The target was a glycan-binding protein Y3-like domain-containing protein from the fungus Exidia glandulosa HHB12029; the sequence used may represent only one of its domains.

Target sequence: MRVLLISCVITLGLFVRGTRAGCFGGNGQVLDCSAHIDPFCTTQTTAFAAGDTLHACYGQEGHRCDLMTQNLGTANTSKFNDCVTAMNLMQIQCNGMGGTFQVGNFLYTYDPNSPTCALLD

The binder was a nanobody (VHH) of 121 residues. Numbering runs sequentially along each chain and follows no antibody scheme.

Starting nanobody: QVQLVESGGRLVQTGGSLRLSCAASGDISSLKYVGWFRQAPGKEREFVAAIRTDIRLLYYADSVAGRFTISRDNAKNTVALQMNSLKPEDTAIYYCAANTKESIYEDWDYWGQGTQVTVSS

The two are predicted to dock like this:
Amino acid sequence: MRVLLISCVITLGLFVRGTRAGCFGGNGQVLDCSAHIDPFCTTQTTAFAAGDTLHACYGQEGHRCDLMTQNLGTANTSKFNDCVTAMNLMQIQCNGMGGTFQVGNFLYTYDPNSPTCALLD
Amino acid sequence: QVQLVESGGRLVQTGGSLRLSCAASGDISSLKYVGWFRQAPGKEREFVAAIRTDIRLLYYADSVAGRFTISRDNAKNTVALQMNSLKPEDTAIYYCAANTKESIYEDWDYWGQGTQVTVSS
């Protein structure tokens, strides 16, 4: 129950087992990407093949927000509520630095970053 | 050659929603990016959103991030722009564009004729 209690400070972890949120450390970009969580998670309505990744880059204030969902298991659909809960967990727990969090077989990434999206290629 | 035909532009009220569609035809297998630009009266054309065709990678400009969602329907060879929480500042001619180049940063190869979006106060 101790891991669940740590996760219960963050509502999602109470009922999901398997992994912890991994916050990015060091000198990452501090940026509030929370406005993009609901729009991004709405794009999860289609099935993910095994290993499939959805990546959205949101430009913000000359920087960017990278939000990702990766299926680590067999073909399945990411649930909207799991996506939103995982993203909010990382936003709150990771002090603006971002991180990763796994729910079932889906790995979610919340990553404030630089520079803006137009420069990624 | 590639042809792009936009649809869905109309007058909407502030706070409203609108969905634009772009149908692509011709040699679409060569396209690397499909996306949306807009041009308001007296302003330069600006990037809005794009999707990379070979992987699920989405790009959003700062001005629309969190409000607009780009999506692709492979069965119909269409790209849609869902516009929520519309503001008067979103008033513009919206252009569908497509690019065969690795860089999204300058001239795109193909352009539609544009569809007018007007957001009233």

The site on the target comprised strand residues D52 to Q60 and H63, loop residues T46 to F48, E61 and G62, the C-terminal tail from T116 to D121, and helical residues H36 and T43. All structures and binding outcomes described here were computed, not measured.

Each step mutated the parent sequence, meaning the best design up to that point, and was compared with it. The first parent was the starting nanobody, which the model could not place reliably on the target.

## Step 1: positions 52, 57 and 58

Three CDR2 mutations were made together: R to S at position 52, L to R at position 57 and L to Q at position 58. The substitutions reduced predicted affinity for the target. They moved a positive charge along the loop and replaced hydrophobic side chains with polar ones, but neither design had a reliable pose to explain the result. The parent sequence was kept.

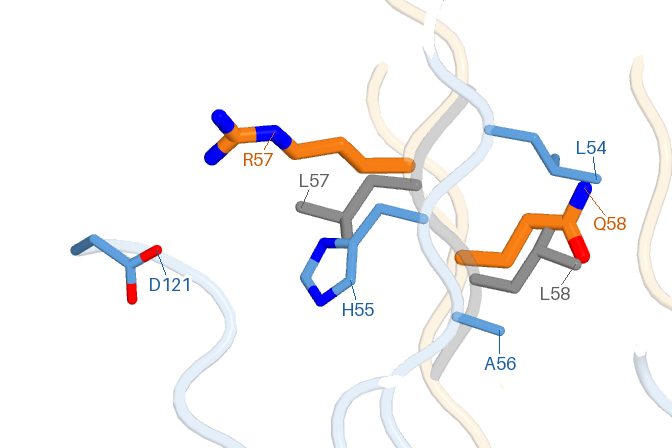
The L to R mutation at position 57 and L to Q at position 58 are shown near target L54, H55, A56 and D121, with old side chains gray, new ones orange and target residues blue. These views use one predicted model apiece and draw its polar contacts as dashes; only those that persist from model to model count as bonds in the text.

## Step 2: position 58

L was changed to E at position 58 in CDR2. Basically, this pushed predicted binding downward, and it was dropped. The pose remained uncertain, so the cost of putting an acid in place of leucine could not be traced to a contact.

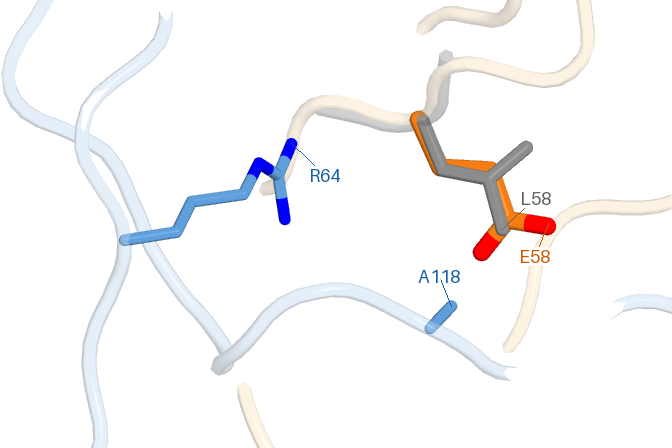
L to E at position 58 is shown near target R64 and A118, with the old binder overlaid on the new pose.

## Step 3: position 59

Y was changed to G at position 59 in CDR2. Per the model, this probably lowered affinity. Glycine removes the aromatic ring and loosens the backbone; either could have mattered, but there was no dependable pose to judge from. Tyrosine stayed.

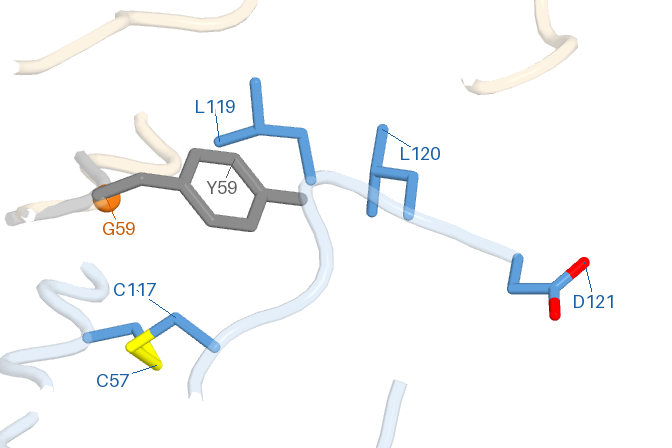
Y to G at position 59 is shown with target C57, C117, L119, L120 and D121.

## Step 4: positions 56, 57 and 99

This step combined R to L at position 56 and L to T at position 57, both in CDR2, with N to S at position 99 in CDR3. The substitutions reduced modelled affinity and were discarded. The binding geometry was still unresolved, and no single mutation could be blamed.

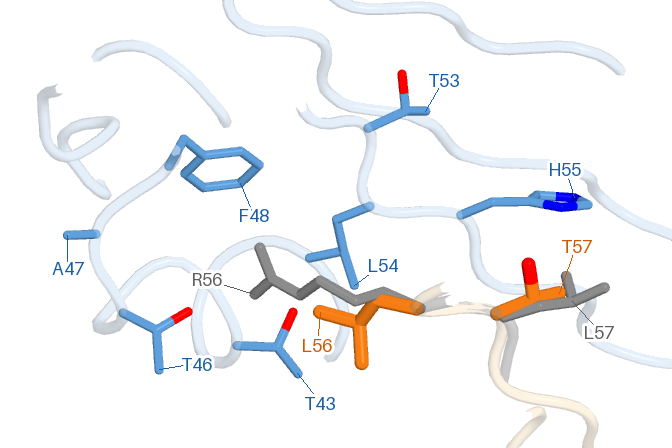
R to L at position 56 and L to T at position 57 are shown near target T46, F48, L54 and H55.

## Step 5: position 56

R was changed to N at position 56 on its own. Computed binding went downward, and the parent sequence was retained. The result suggested that arginine's length or charge was useful here, although no trustworthy contacts were available to show why.

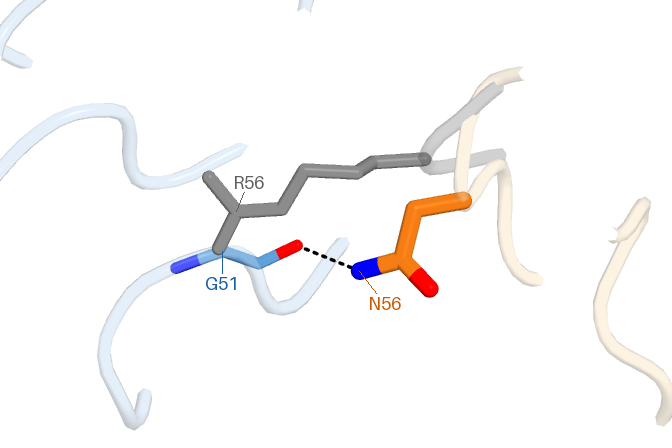
R to N at position 56 is shown near target G51, with the old binder superposed on the new pose.

## Step 6: position 33

Y was changed to R at position 33 in CDR1. Per the model, this probably boosted affinity by a large margin. The nanobody now had a well-defined pose, in which R33 formed a salt bridge with target D121. That aspartate ends the target chain, and a long cationic side chain can pair with it in a way tyrosine cannot, which plausibly helped settle the complex. This design became the parent sequence.

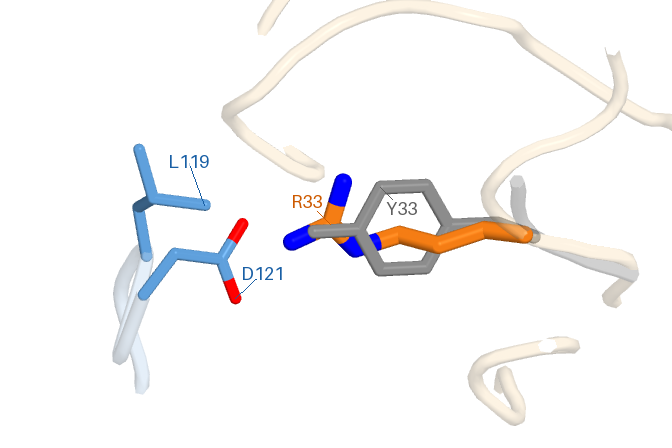
Y to R at position 33 is shown beside target L119 and D121.

## Step 7: position 58

L was changed to F at position 58. The substitution was about neutral with respect to predicted affinity, and it was not adopted. Both side chains rested against target L54 and A56, and both residues made backbone hydrogen bonds with target H55 and C57. Such strand pairing uses main-chain atoms, which may be why one hydrophobic side chain could stand in for another.

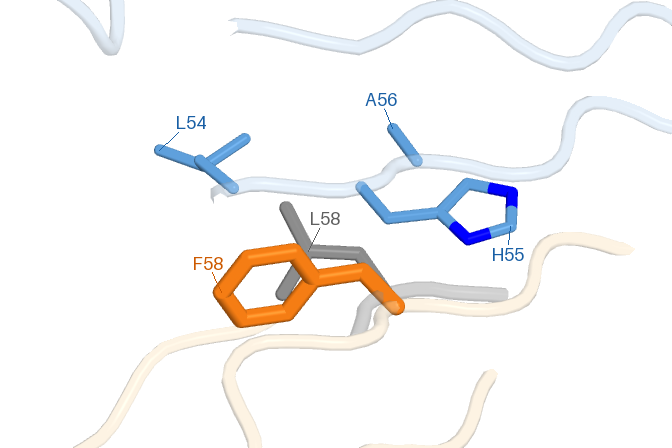
L to F at position 58 is shown against target L54, H55 and A56.

## Step 8: positions 52, 57 and 102

The mutations were R to P at position 52 and L to V at position 57 in CDR2, and E to A at position 102 in CDR3. Together they pushed predicted binding sharply downward and were rejected.

In the parent, binder R52 formed a salt bridge with target D121, binder L57 lay against target H55 and L120, and binder E102 sat close to the like charge of D121. The mutant had no reliable pose. Any relief from removing that repulsion was apparently outweighed, perhaps by the lost salt bridge, the shorter valine or backbone strain from proline.

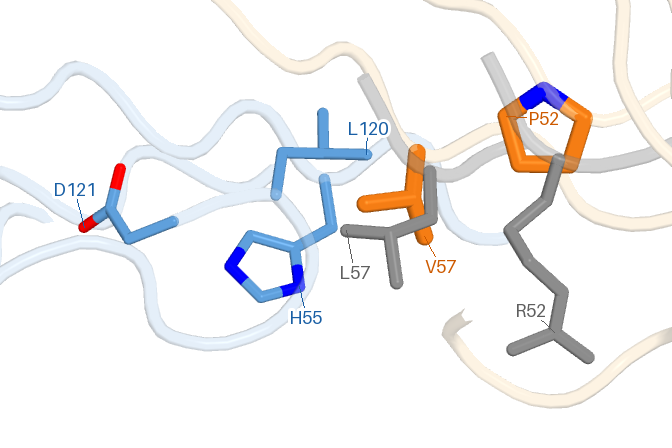
R to P at position 52 and L to V at position 57 are shown with target H55, L120 and D121.

## Step 9: positions 56, 102 and 104

R to K at position 56 was combined with two CDR3 mutations, E to A at position 102 and I to Q at position 104. Per the model, these probably lowered affinity a great deal, so the parent sequence stood.

Binder R56 had contacted target F48 and L54, formed a salt bridge with D52 and paired its backbone with H55. Binder E102 had been near target D121, while I104 only grazed target C117. After mutation the model could no longer place the nanobody with confidence. Lysine keeps the charge but lacks arginine's flat, hydrogen-bonding guanidinium group; that was one possible cause, but the other mutations could also have been responsible.

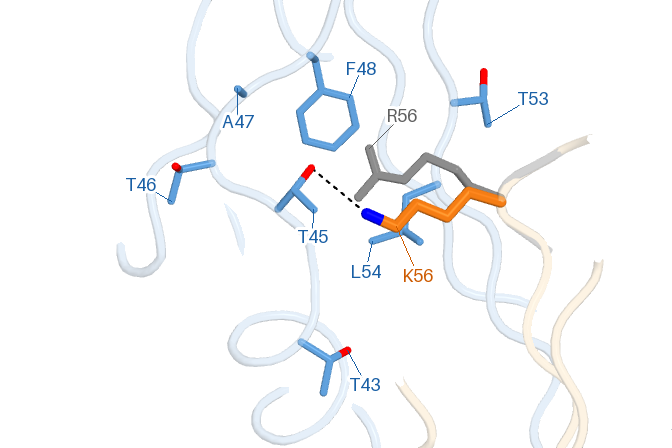
R to K at position 56 is shown among target T43, T46, F48 and L54.

## Step 10: position 105

Y was changed to R at position 105 in CDR3. The substitution left predicted affinity about the same and was not retained. Tyrosine had leaned on target A118, whereas arginine found no consistent partner, and the salt bridge from binder R52 to target D121 disappeared. The contacts did not explain why these losses cost so little.

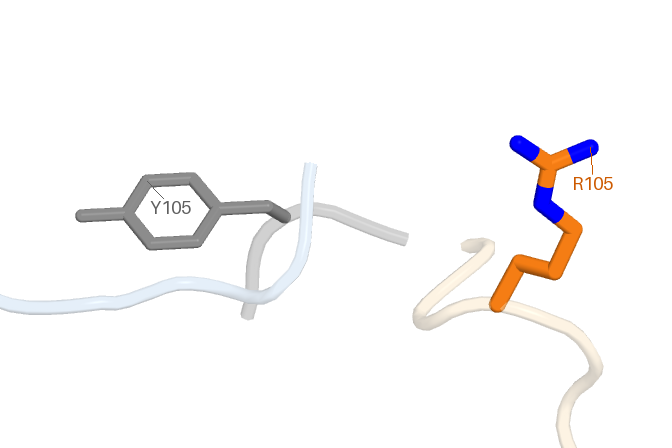
Y to R at position 105 is shown with the old binder overlaid on the new pose and no target residue near enough to draw.

## Step 11: positions 57, 58 and 105

This step combined L to T at position 57, L to F at position 58 and Y to R at position 105. Basically, the set pushed modelled binding upward, and it became the parent sequence.

Binder T57 kept leucine's contact with target H55 but not with L120. Binder F58 preserved the backbone bonds to target H55 and C57, though not the packing against L54 and A56. Binder R105 gave up tyrosine's contact with target A118 to lie along L119 and hydrogen-bond to its backbone. Elsewhere, framework F47 met target A118 and binder Y59 met target C57 and L120, while binder R33 and R52 both lost their salt bridges to D121.

The mutations at 58 and 105 had each been neutral alone, and threonine at 57 was never tested alone. The gain may have come from a collective resettling against the target's tail.

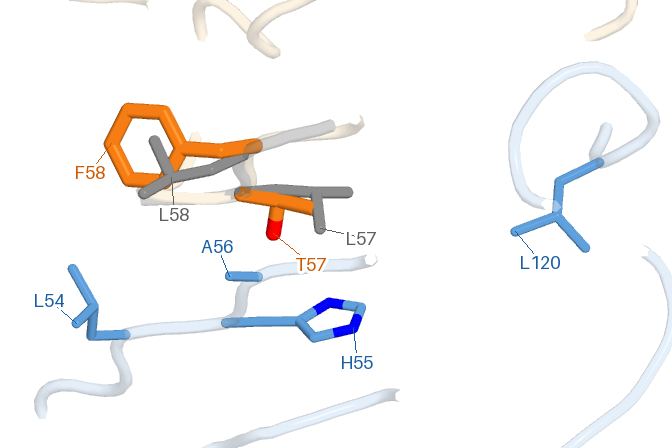
L to T at position 57 and L to F at position 58 are shown with target L54, H55, A56 and L120.

## Step 12: positions 33, 57 and 105

The mutations were R to Y at position 33, T to Y at position 57 and R to M at position 105. Per the model, they probably lowered affinity substantially, and none was kept.

Position 33 exchanged a marginal contact with target D121 for an equally light one with L119. Binder Y57 still lay against target H55, adding a hydrogen bond to it and a contact with D121. However, M105 had no lasting contact where arginine had held target L119, and binder F47 left target A118. A weaker hold on the tail was a plausible cause, though the individual effects could not be separated.

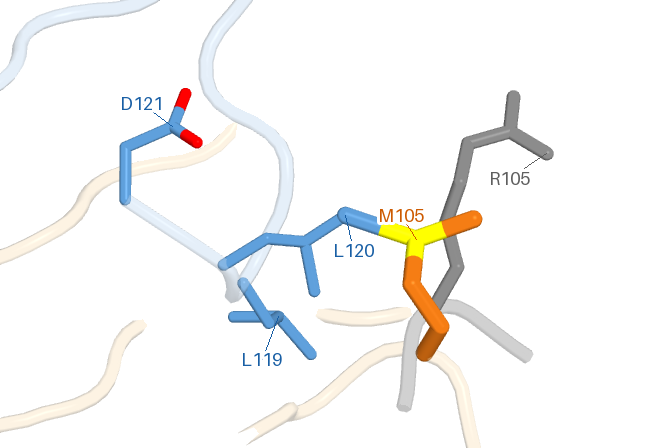
R to M at position 105 is shown near target L119, L120 and D121.

## Step 13: position 55

I was changed to K at position 55 in CDR2. The substitution enhanced predicted affinity and was carried into the parent sequence. Neither side chain made persistent contact with the target. Elsewhere, binder R105 gained a main-chain hydrogen bond with target L120, and binder Y59 lost a contact with target C117. The effect therefore seemed indirect: lysine may have suited an exposed position, or complemented the site's acidic residues from a distance.

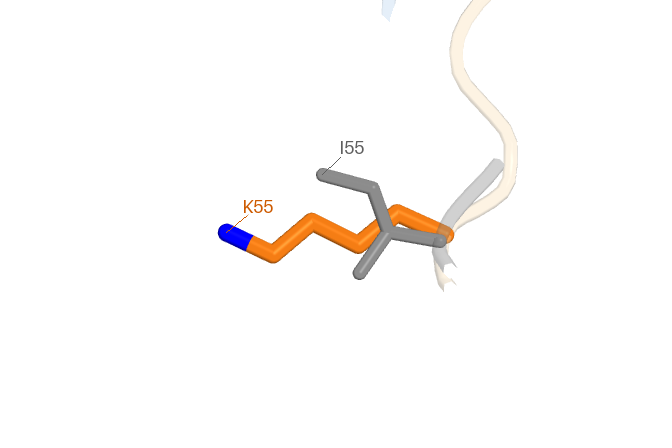
I to K at position 55 is shown with no target residue close enough to be drawn.

## Step 14: position 56

R was changed to Y at position 56. This drove computed binding steeply downward, and arginine was kept. Tyrosine preserved the contact with target L54 and the backbone pairing with H55, but lost arginine's hydrogen bond to T46 and salt bridge with D52. Binder Y59 regained target C117, while binder S103 lost its contacts with L120 and D121, and R105 its backbone bond to L120. Packing alone seemed insufficient at a position where arginine also supplied charge and hydrogen bonding.

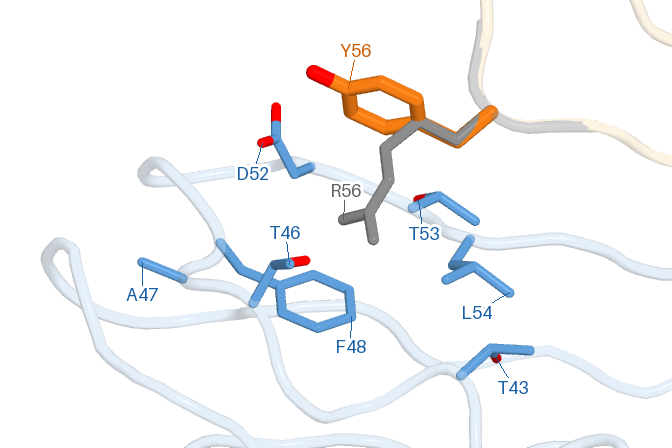
R to Y at position 56 is shown among target T46, F48, D52 and L54.

## Step 15: position 105

R was changed to F at position 105. Per the model, this probably lowered affinity markedly, and it was rejected. In this parent, R105 lay against target L119, paired its backbone with L120 and formed a salt bridge with D121. Phenylalanine held none of these contacts. Binder F58 gained target A56, but binder F47, D62 and S103 lost their links to target A118, T116 and L120, respectively.

Arginine appeared to have become an anchor for the tail. That role evidently depended on the rest of the sequence, since tyrosine had served equally well in step 10.

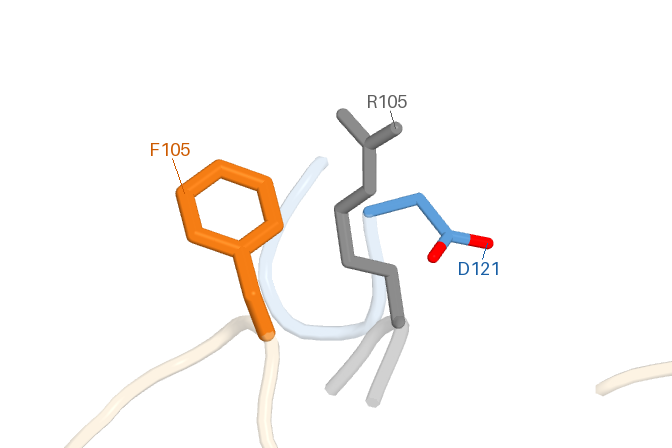
R to F at position 105 is shown near target D121, with the old binder superposed on the new pose.

## Step 16: position 58

F was changed to H at position 58. The substitution reduced predicted affinity, and phenylalanine stayed. Histidine maintained the backbone bonds to target H55 and C57 but lost the contact that phenylalanine made with L54 in this parent; binder Y59 picked up target C117. Together with the earlier results for leucine and glutamate, this suggested a preference for a nonpolar side chain here.

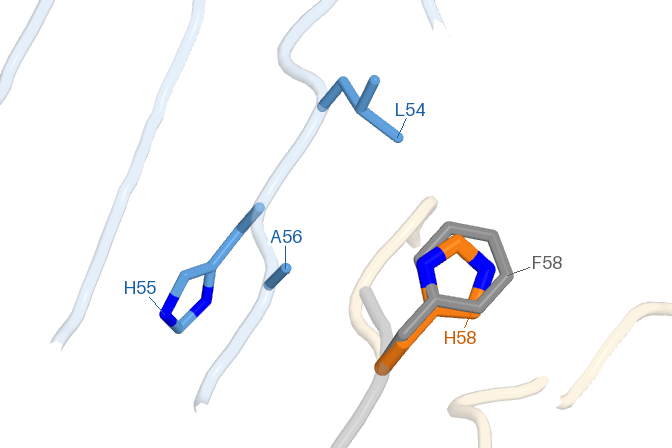
F to H at position 58 is shown beside target L54, H55 and A56.

## The resulting design and the site's preferences

The best design was the one from step 13, with a confidently modelled interface and far better predicted binding than the start. It carried Y to R at position 33, I to K at position 55, L to T at position 57, L to F at position 58 and Y to R at position 105.

Final nanobody: QVQLVESGGRLVQTGGSLRLSCAASGDISSLKRVGWFRQAPGKEREFVAAIRTDKRTFYYADSVAGRFTISRDNAKNTVALQMNSLKPEDTAIYYCAANTKESIREDWDYWGQGTQVTVSS

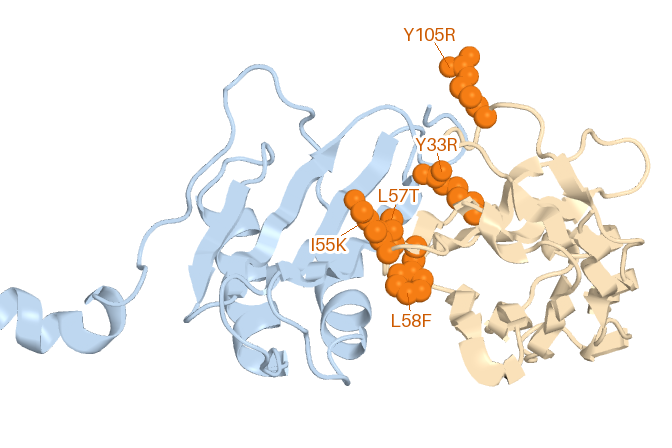
The whole final complex is shown with the target pale blue, the binder pale orange and the side chains that differ from the start as orange spheres.

The predictions favored a binder that paired with the target's strand. Binder R56, F58 and Y60 made backbone hydrogen bonds along target H55, C57 and G59. Position 56 was best served by arginine, reaching target D52 and T46, and position 58 by phenylalanine or leucine beside target L54. Binder T57 rested on target H55, and Y59 on target C57 and L120. The framework extended this surface, with Y60 and A65 against target Y58, and D62 hydrogen-bonding to target T116 and the backbone of E61 and G62.

The predictions also favored a firm hold on the target's tail. Binder S103, I104 and R105 hydrogen-bonded to the backbone of target L120, binder F47 and I104 covered A118, and R105 paired its charge with D121. Arginine at 33 and lysine at 55 each improved predicted binding, although neither was among the final interface contacts.

The changes disfavored by the predictions were replacing arginine at 56, putting a polar or acidic side chain at 58, reducing Y59 to glycine and, in the final setting, exchanging arginine at 105 for an uncharged hydrophobic residue such as phenylalanine.